The target is a bacterial protein containing a DUF3303 domain, and the binder is a 126-residue nanobody. The site spans a helical face of the target and the neighbouring strands and loops, mixing hydrophobic and charged side chains.

Target sequence: MAQKIYKLFLIKGFTEAWYQLSKEEQTAAMVKVNAALEKVGGQRLALCDSRWASEQWPAFGVEVFPDIEAEQKHIQLLSEFDWFRYLEAMTVLGTEWQPV

Starting nanobody: EVQLVESGGGLVQPGGSLRLSCAASGRTESIKAMAWYRQAPGKGRELVAGILRSGSTDYADSVKGRFTISRDNAKNTLYLQMNSLRPEDTAVYYCVAFSRDDYYSPVLALFLDAYWGQGTLVTVSS

All structures and outcomes here are computed, with each edit judged from a predicted interface and nothing measured. Residues are numbered sequentially along each chain, without an antibody numbering scheme.

At the start, the binder's CDR3 lays hydrophobic side chains against target Ile11, Phe14 and Met30. CDR2 meets target Glu24 and Ala28, while the framework rests on target Ala35 and Glu38.

## Trial 1: Leu110→Pro

Binder Leu110, in CDR3, sits against target Ile11, Phe14, Trp83 and Leu87. As long as Leu110→Pro is included, the binder is predicted to underperform the starting design. No reliable pose emerges, but proline plausibly restricts the loop and covers less hydrophobic surface.

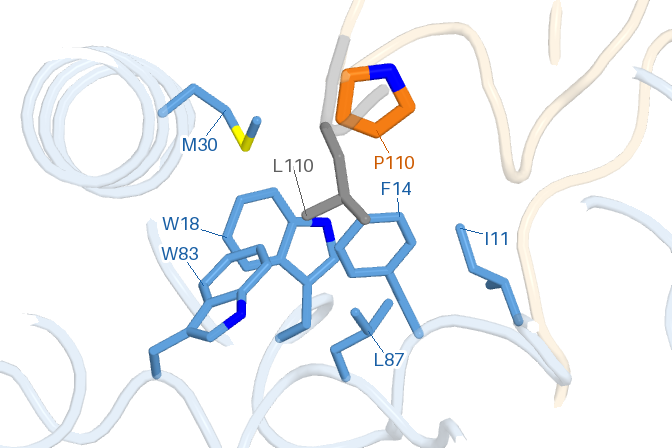
Leu110→Pro near target Ile11, Phe14, Trp83 and Leu87, with the old side chain gray, the new one orange and target residues blue. These views use one predicted model apiece and draw its polar contacts as dashes; the discussion ignores those that don't recur across predictions.

## Trial 2: Ala33→Thr, Ser56→Arg, Leu112→Asn

Binder Ala33 (CDR1) grazes target Thr27 and Val31, Ser56 (CDR2) grazes target Glu24, and Leu112 (CDR3) rests on target Met30. Compared with the start, this variant shows a predicted loss of affinity. Its placement is uncertain. Putting polar asparagine against methionine may be the cost, though the edit is not isolated.

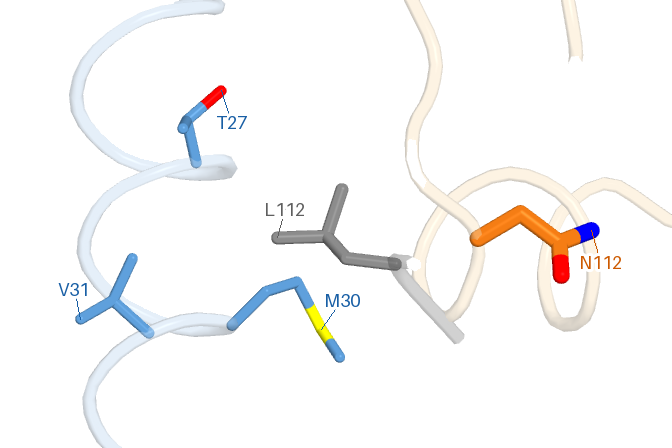
Leu112→Asn with target Thr27, Met30 and Val31.

## Trial 3: Ser54→Gly

Binder Ser54, in CDR2, hydrogen-bonds to target Glu24. Glycine, placed here, leaves predicted binding about where it was and is not kept. Its backbone bonds to the same glutamate, which may make the hydroxyl dispensable.

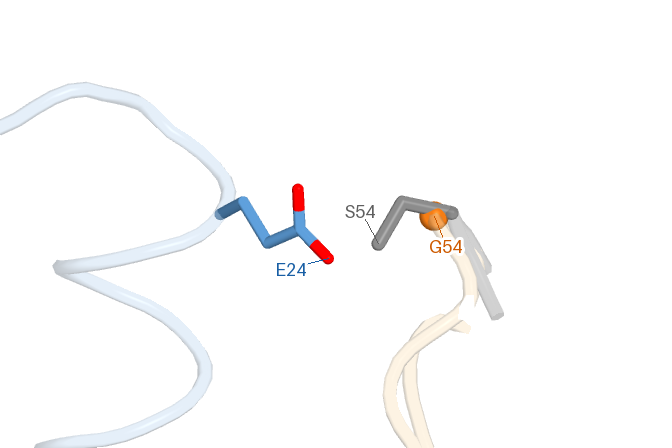
Ser54→Gly beside target Glu24.

## Trial 4: Val107→Met, Leu110→Ile

In CDR3, Val107 touches target Ile11, Pro58 and Ala59, while Leu110 covers the patch around target Phe14. With both edits included, the binder is expected to fall behind the start. There is no trustworthy pose to explain why, although both edits change shape while staying hydrophobic, suggesting that fit matters.

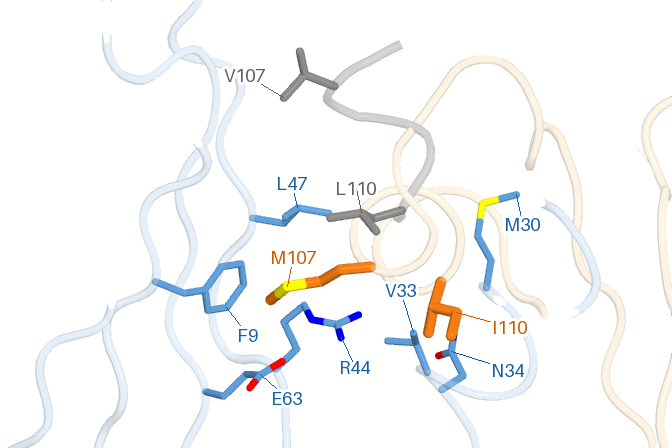
Val107→Met and Leu110→Ile, overlaid on the earlier design's pose, with target Phe9, Met30, Arg44 and Leu47.

## Trial 5: Phe98→Val, Val107→Leu

Binder Phe98, in CDR3, lies against target Val31 and Asn34, and Val107 sits by target Ile11 and Pro58. Relative to the start, the pair lowers modelled affinity. The new contacts are unresolved. Valine may be too short at 98, or leucine may fit poorly at 107.

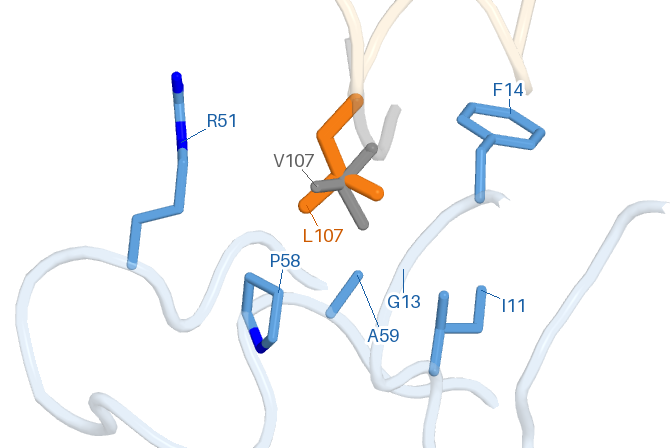
Val107→Leu among target Ile11, Phe14, Pro58 and Ala59.

## Trial 6: Phe98→Val, Val107→Trp

The same binder residues change, one facing target Val31 and the other target Ile11. Placed in the starting design, these edits shift predicted binding unfavorably. Again no dependable pose results. Valine at 98 is a suspect shared with trial 5, but tryptophan's bulk could also contribute.

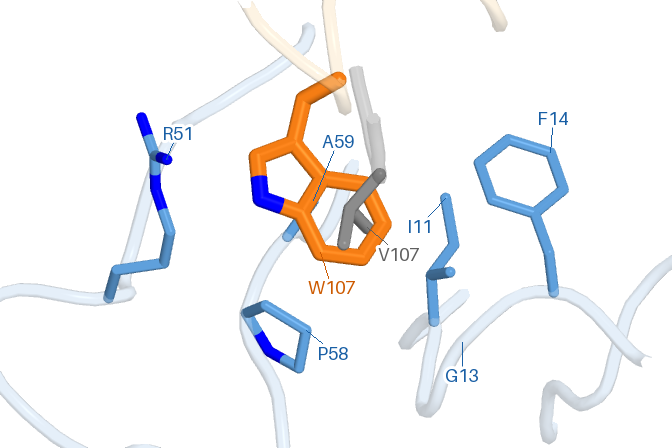
Val107→Trp among target Ile11, Phe14, Pro58 and Ala59.

## Trial 7: Lys32→Tyr, Phe98→Asn

Binder Lys32, in CDR1, brushes target Thr27, and Phe98 covers target Val31 and Asn34. As long as it carries both edits, the binder is predicted to trail the start. The geometry is uncertain. Loss of the ring at 98 would fit the last two trials as well, though it never occurs alone.

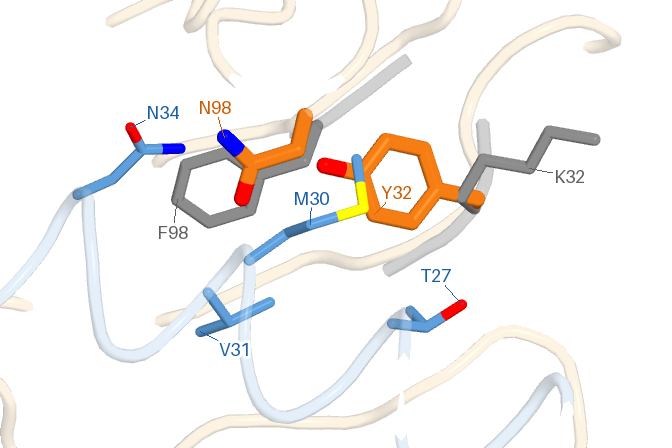
Phe98→Asn and Lys32→Tyr with target Thr27, Val31 and Asn34.

## Trial 8: Lys32→Arg, Leu108→Val, Leu110→Asp

Binder Lys32 skims target Thr27, Leu108 (CDR3) touches target Asp49, and Leu110 lies by target Phe14. In comparison to the start, computed affinity falls. The variant cannot be placed reliably, but burying aspartate's charge against hydrophobic residues is a likely penalty.

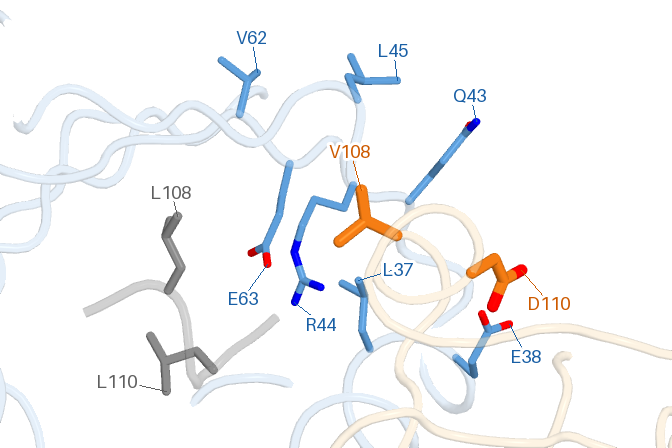
Leu110→Asp and Leu108→Val, overlaid on the earlier design's pose, with target Leu37, Arg44, Leu45 and Val62.

## Trial 9: Phe98→Tyr, Tyr104→Asp, Ser105→Asn

Within CDR3, Phe98 contacts target Val31 and Asn34, Tyr104 has no stable partner, and Ser105 just reaches target Arg51. Placed in the starting design, the three edits greatly improve predicted binding, giving a new best design so far.

Binder Asp104 forms a salt bridge and a backbone hydrogen bond with target Arg51. Binder Asn105 hydrogen-bonds to target Asp49 and the backbone of target Pro58, while Tyr98 keeps the old ring's partners. Nearby packing shifts too, with Leu110 trading target Ile11 for Trp18. The new polar network probably anchors the loop, but no single edit can take the credit.

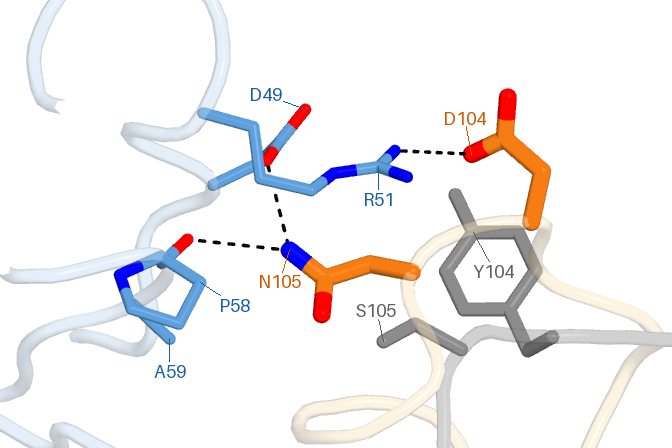
Ser105→Asn and Tyr104→Asp with target Asp49, Arg51 and Pro58.

## Trial 10: Phe111→Tyr

Binder Phe111, in CDR3, nestles among target Ile11, Met30, Arg44 and Leu47. With tyrosine included, the binder is predicted to track the best design so far closely, and phenylalanine stays. The partners are unchanged, suggesting that the ring does the work.

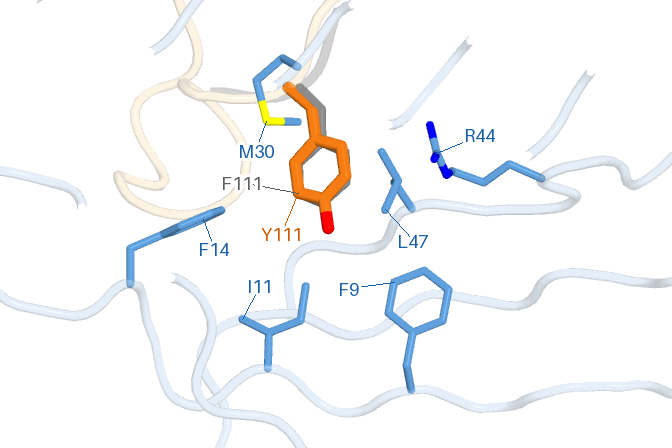
Phe111→Tyr among target Ile11, Met30, Arg44 and Leu47.

## Trial 11: Glu29→Ser

Binder Glu29, in CDR1, makes no lasting target contact. Compared with the best design so far, the serine variant shows essentially unchanged predicted affinity and is set aside. Serine finds no partner either, which likely explains the result.

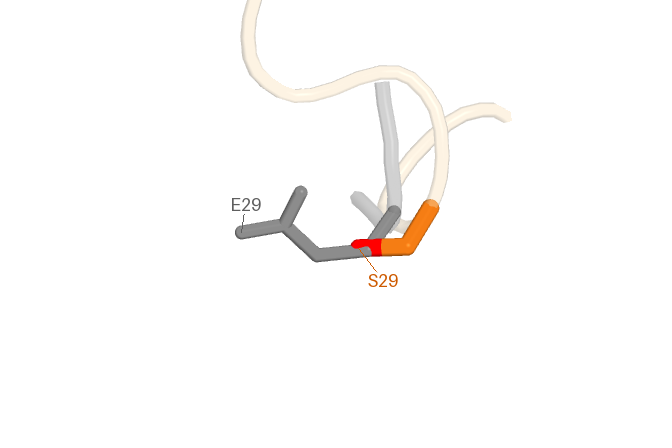
Glu29→Ser, with no target residue near enough to draw.

## Trial 12: Val107→Ile

Binder Val107 now touches target Ile11, Phe14, Pro58 and Ala59. Isoleucine, placed in the best design so far, leaves modelled binding about level and is not adopted here. It keeps those partners and adds target Gly13, so the extra carbon seems to fit without adding much.

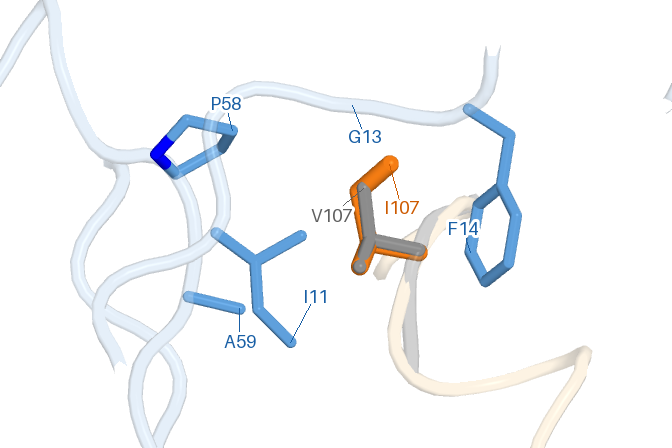
Val107→Ile with target Ile11, Gly13, Phe14 and Pro58.

## Trial 13: Asn105→Tyr

Binder Asn105 hydrogen-bonds to target Asp49 and the target's Pro58 backbone. As long as tyrosine replaces it, the binder is expected to underperform the best design so far, so asparagine stays. The ring leans on target Arg51 and Pro58 without those bonds, and binder Asp104 loses its backbone bond to target Arg51. Extra packing by binder Leu110 and Phe111 apparently cannot compensate.

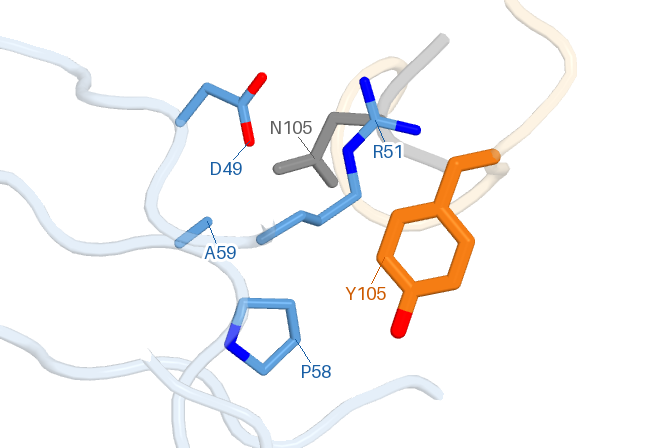
Asn105→Tyr with target Asp49, Arg51 and Pro58.

## Trial 14: Leu110→Phe

Binder Leu110 now rests on target Phe14 and Trp18. In comparison to the best design so far, the phenylalanine variant gains predicted affinity, and the edit is kept. The ring holds those contacts and also reaches target Tyr19 and Gln26. A larger, flat side chain probably fills this aromatic patch better.

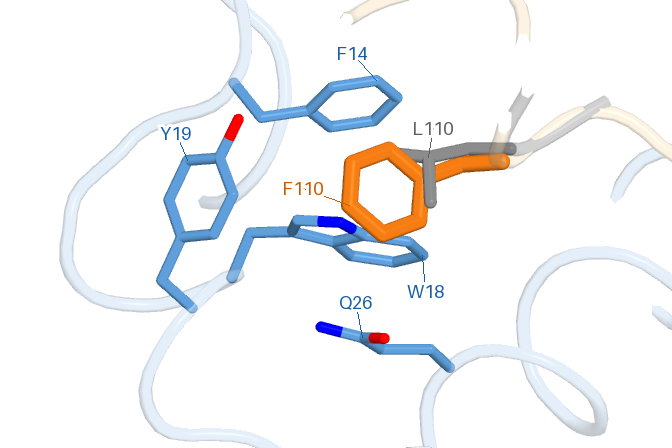
Leu110→Phe with target Phe14, Trp18, Tyr19 and Gln26.

## Trial 15: Asp101→Val, Val107→Ile

Binder Asp101, in CDR3, has no consistent partner, while Val107 contacts target Ile11, Phe14, Pro58 and Ala59. Placed in the best design so far, the pair shifts predicted binding favorably, and both carry forward.

Binder Ile107 gains target Gly13 and loses target Ala59, and Val101 finds no partner. Binder Leu108 picks up target Cys48, while Asp104 loses its backbone bond to target Arg51. These contacts do not clearly explain the gain. Isoleucine alone is neutral in trial 12, so Val101 may act indirectly, or the effect may depend on the combination or on Phe110.

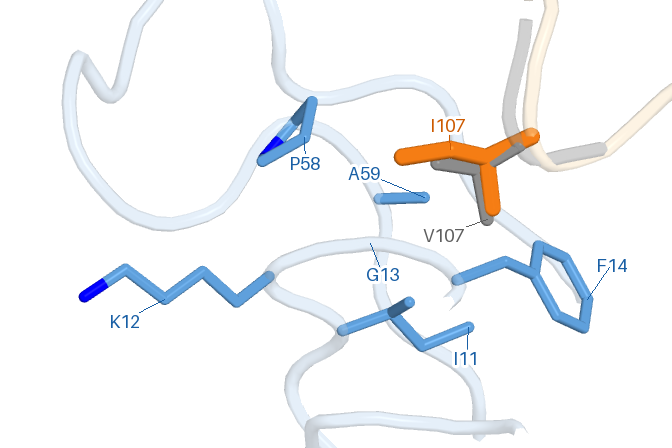
Val107→Ile with target Ile11, Gly13, Phe14, Pro58 and Ala59.

## Trial 16: Lys32→Leu, Leu52→Phe, Ser56→Arg

Binder Leu52, in CDR2, lies on target Glu24 and Ala28, while Lys32 and Ser56 graze target Thr27 and Glu24 respectively. With all three edits, the binder is predicted to stay level with the best design so far, and none is kept. Binder Phe52 adds target Thr27, but Leu32 and Arg56 remain peripheral. Lost CDR3 contacts with target Phe14 and Asn34 may offset any benefit.

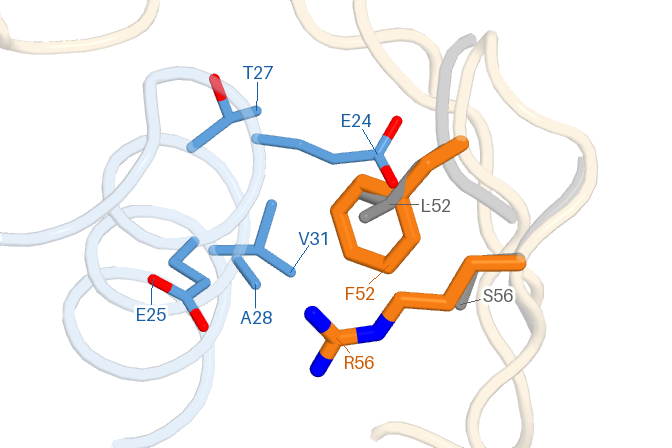
Leu52→Phe and Ser56→Arg with target Glu24, Glu25, Thr27 and Ala28.

## Trial 17: Ser56→Arg

Binder Ser56 makes only glancing contact with target Glu24. Compared with the best design so far, arginine brings no appreciable change in predicted affinity, and serine stays. Arginine lies against the glutamate without a salt bridge, perhaps explaining why the opposite charge adds little.

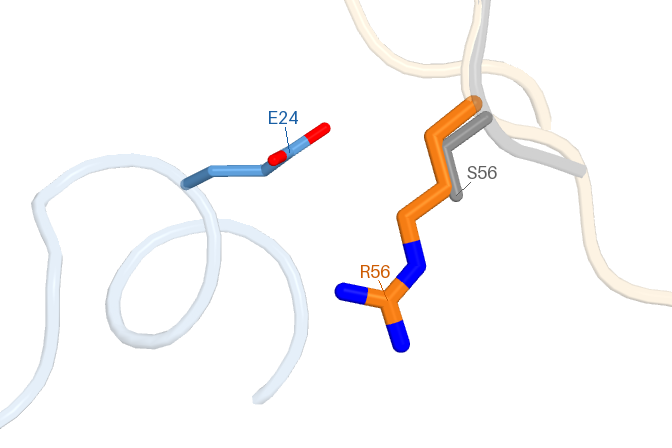
Ser56→Arg beside target Glu24.

## What this target wants

The best design overall comes from trial 15 and is predicted to bind far better than the start. It carries Phe98→Tyr, Asp101→Val, Tyr104→Asp, Ser105→Asn, Val107→Ile and Leu110→Phe, all in CDR3.

Final nanobody: EVQLVESGGGLVQPGGSLRLSCAASGRTESIKAMAWYRQAPGKGRELVAGILRSGSTDYADSVKGRFTISRDNAKNTLYLQMNSLRPEDTAVYYCVAYSRVDYDNPILAFFLDAYWGQGTLVTVSS

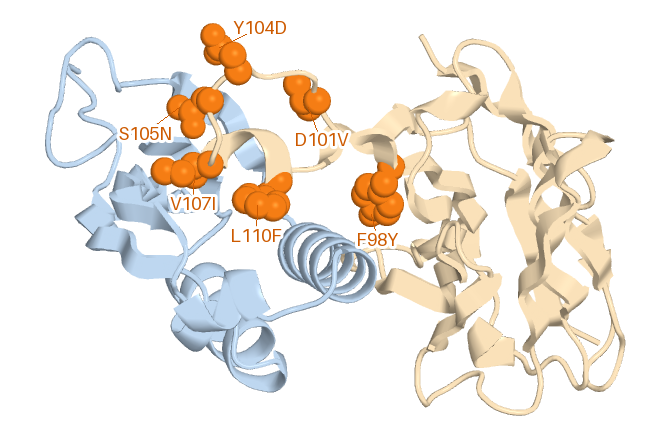
The final complex, with the target pale blue, the binder pale orange and side chains changed from the start as orange spheres.

The predictions favor a hydrophobic CDR3 surface beside a polar anchor. That means phenylalanine at binder position 110 against target Phe14, Trp18 and Tyr19, aromatic rings at binder 98 and 111, and valine or isoleucine at 107. Binder Leu108 and Leu112 complete the surface. For the anchor, they favor binder Asp104 facing target Arg51, and binder Asn105 bridging target Asp49 and Pro58.

They disfavor proline at 110 and tyrosine at 105. Less certainly, because the edits come in groups, they argue against losing the ring at 98, reshaping 107 beyond valine or isoleucine, and placing polar side chains at 110 or 112. CDR2 and the unedited framework supply further contacts along the target's helical face, but none of the tested variants with CDR1 or CDR2 edits improves predicted binding.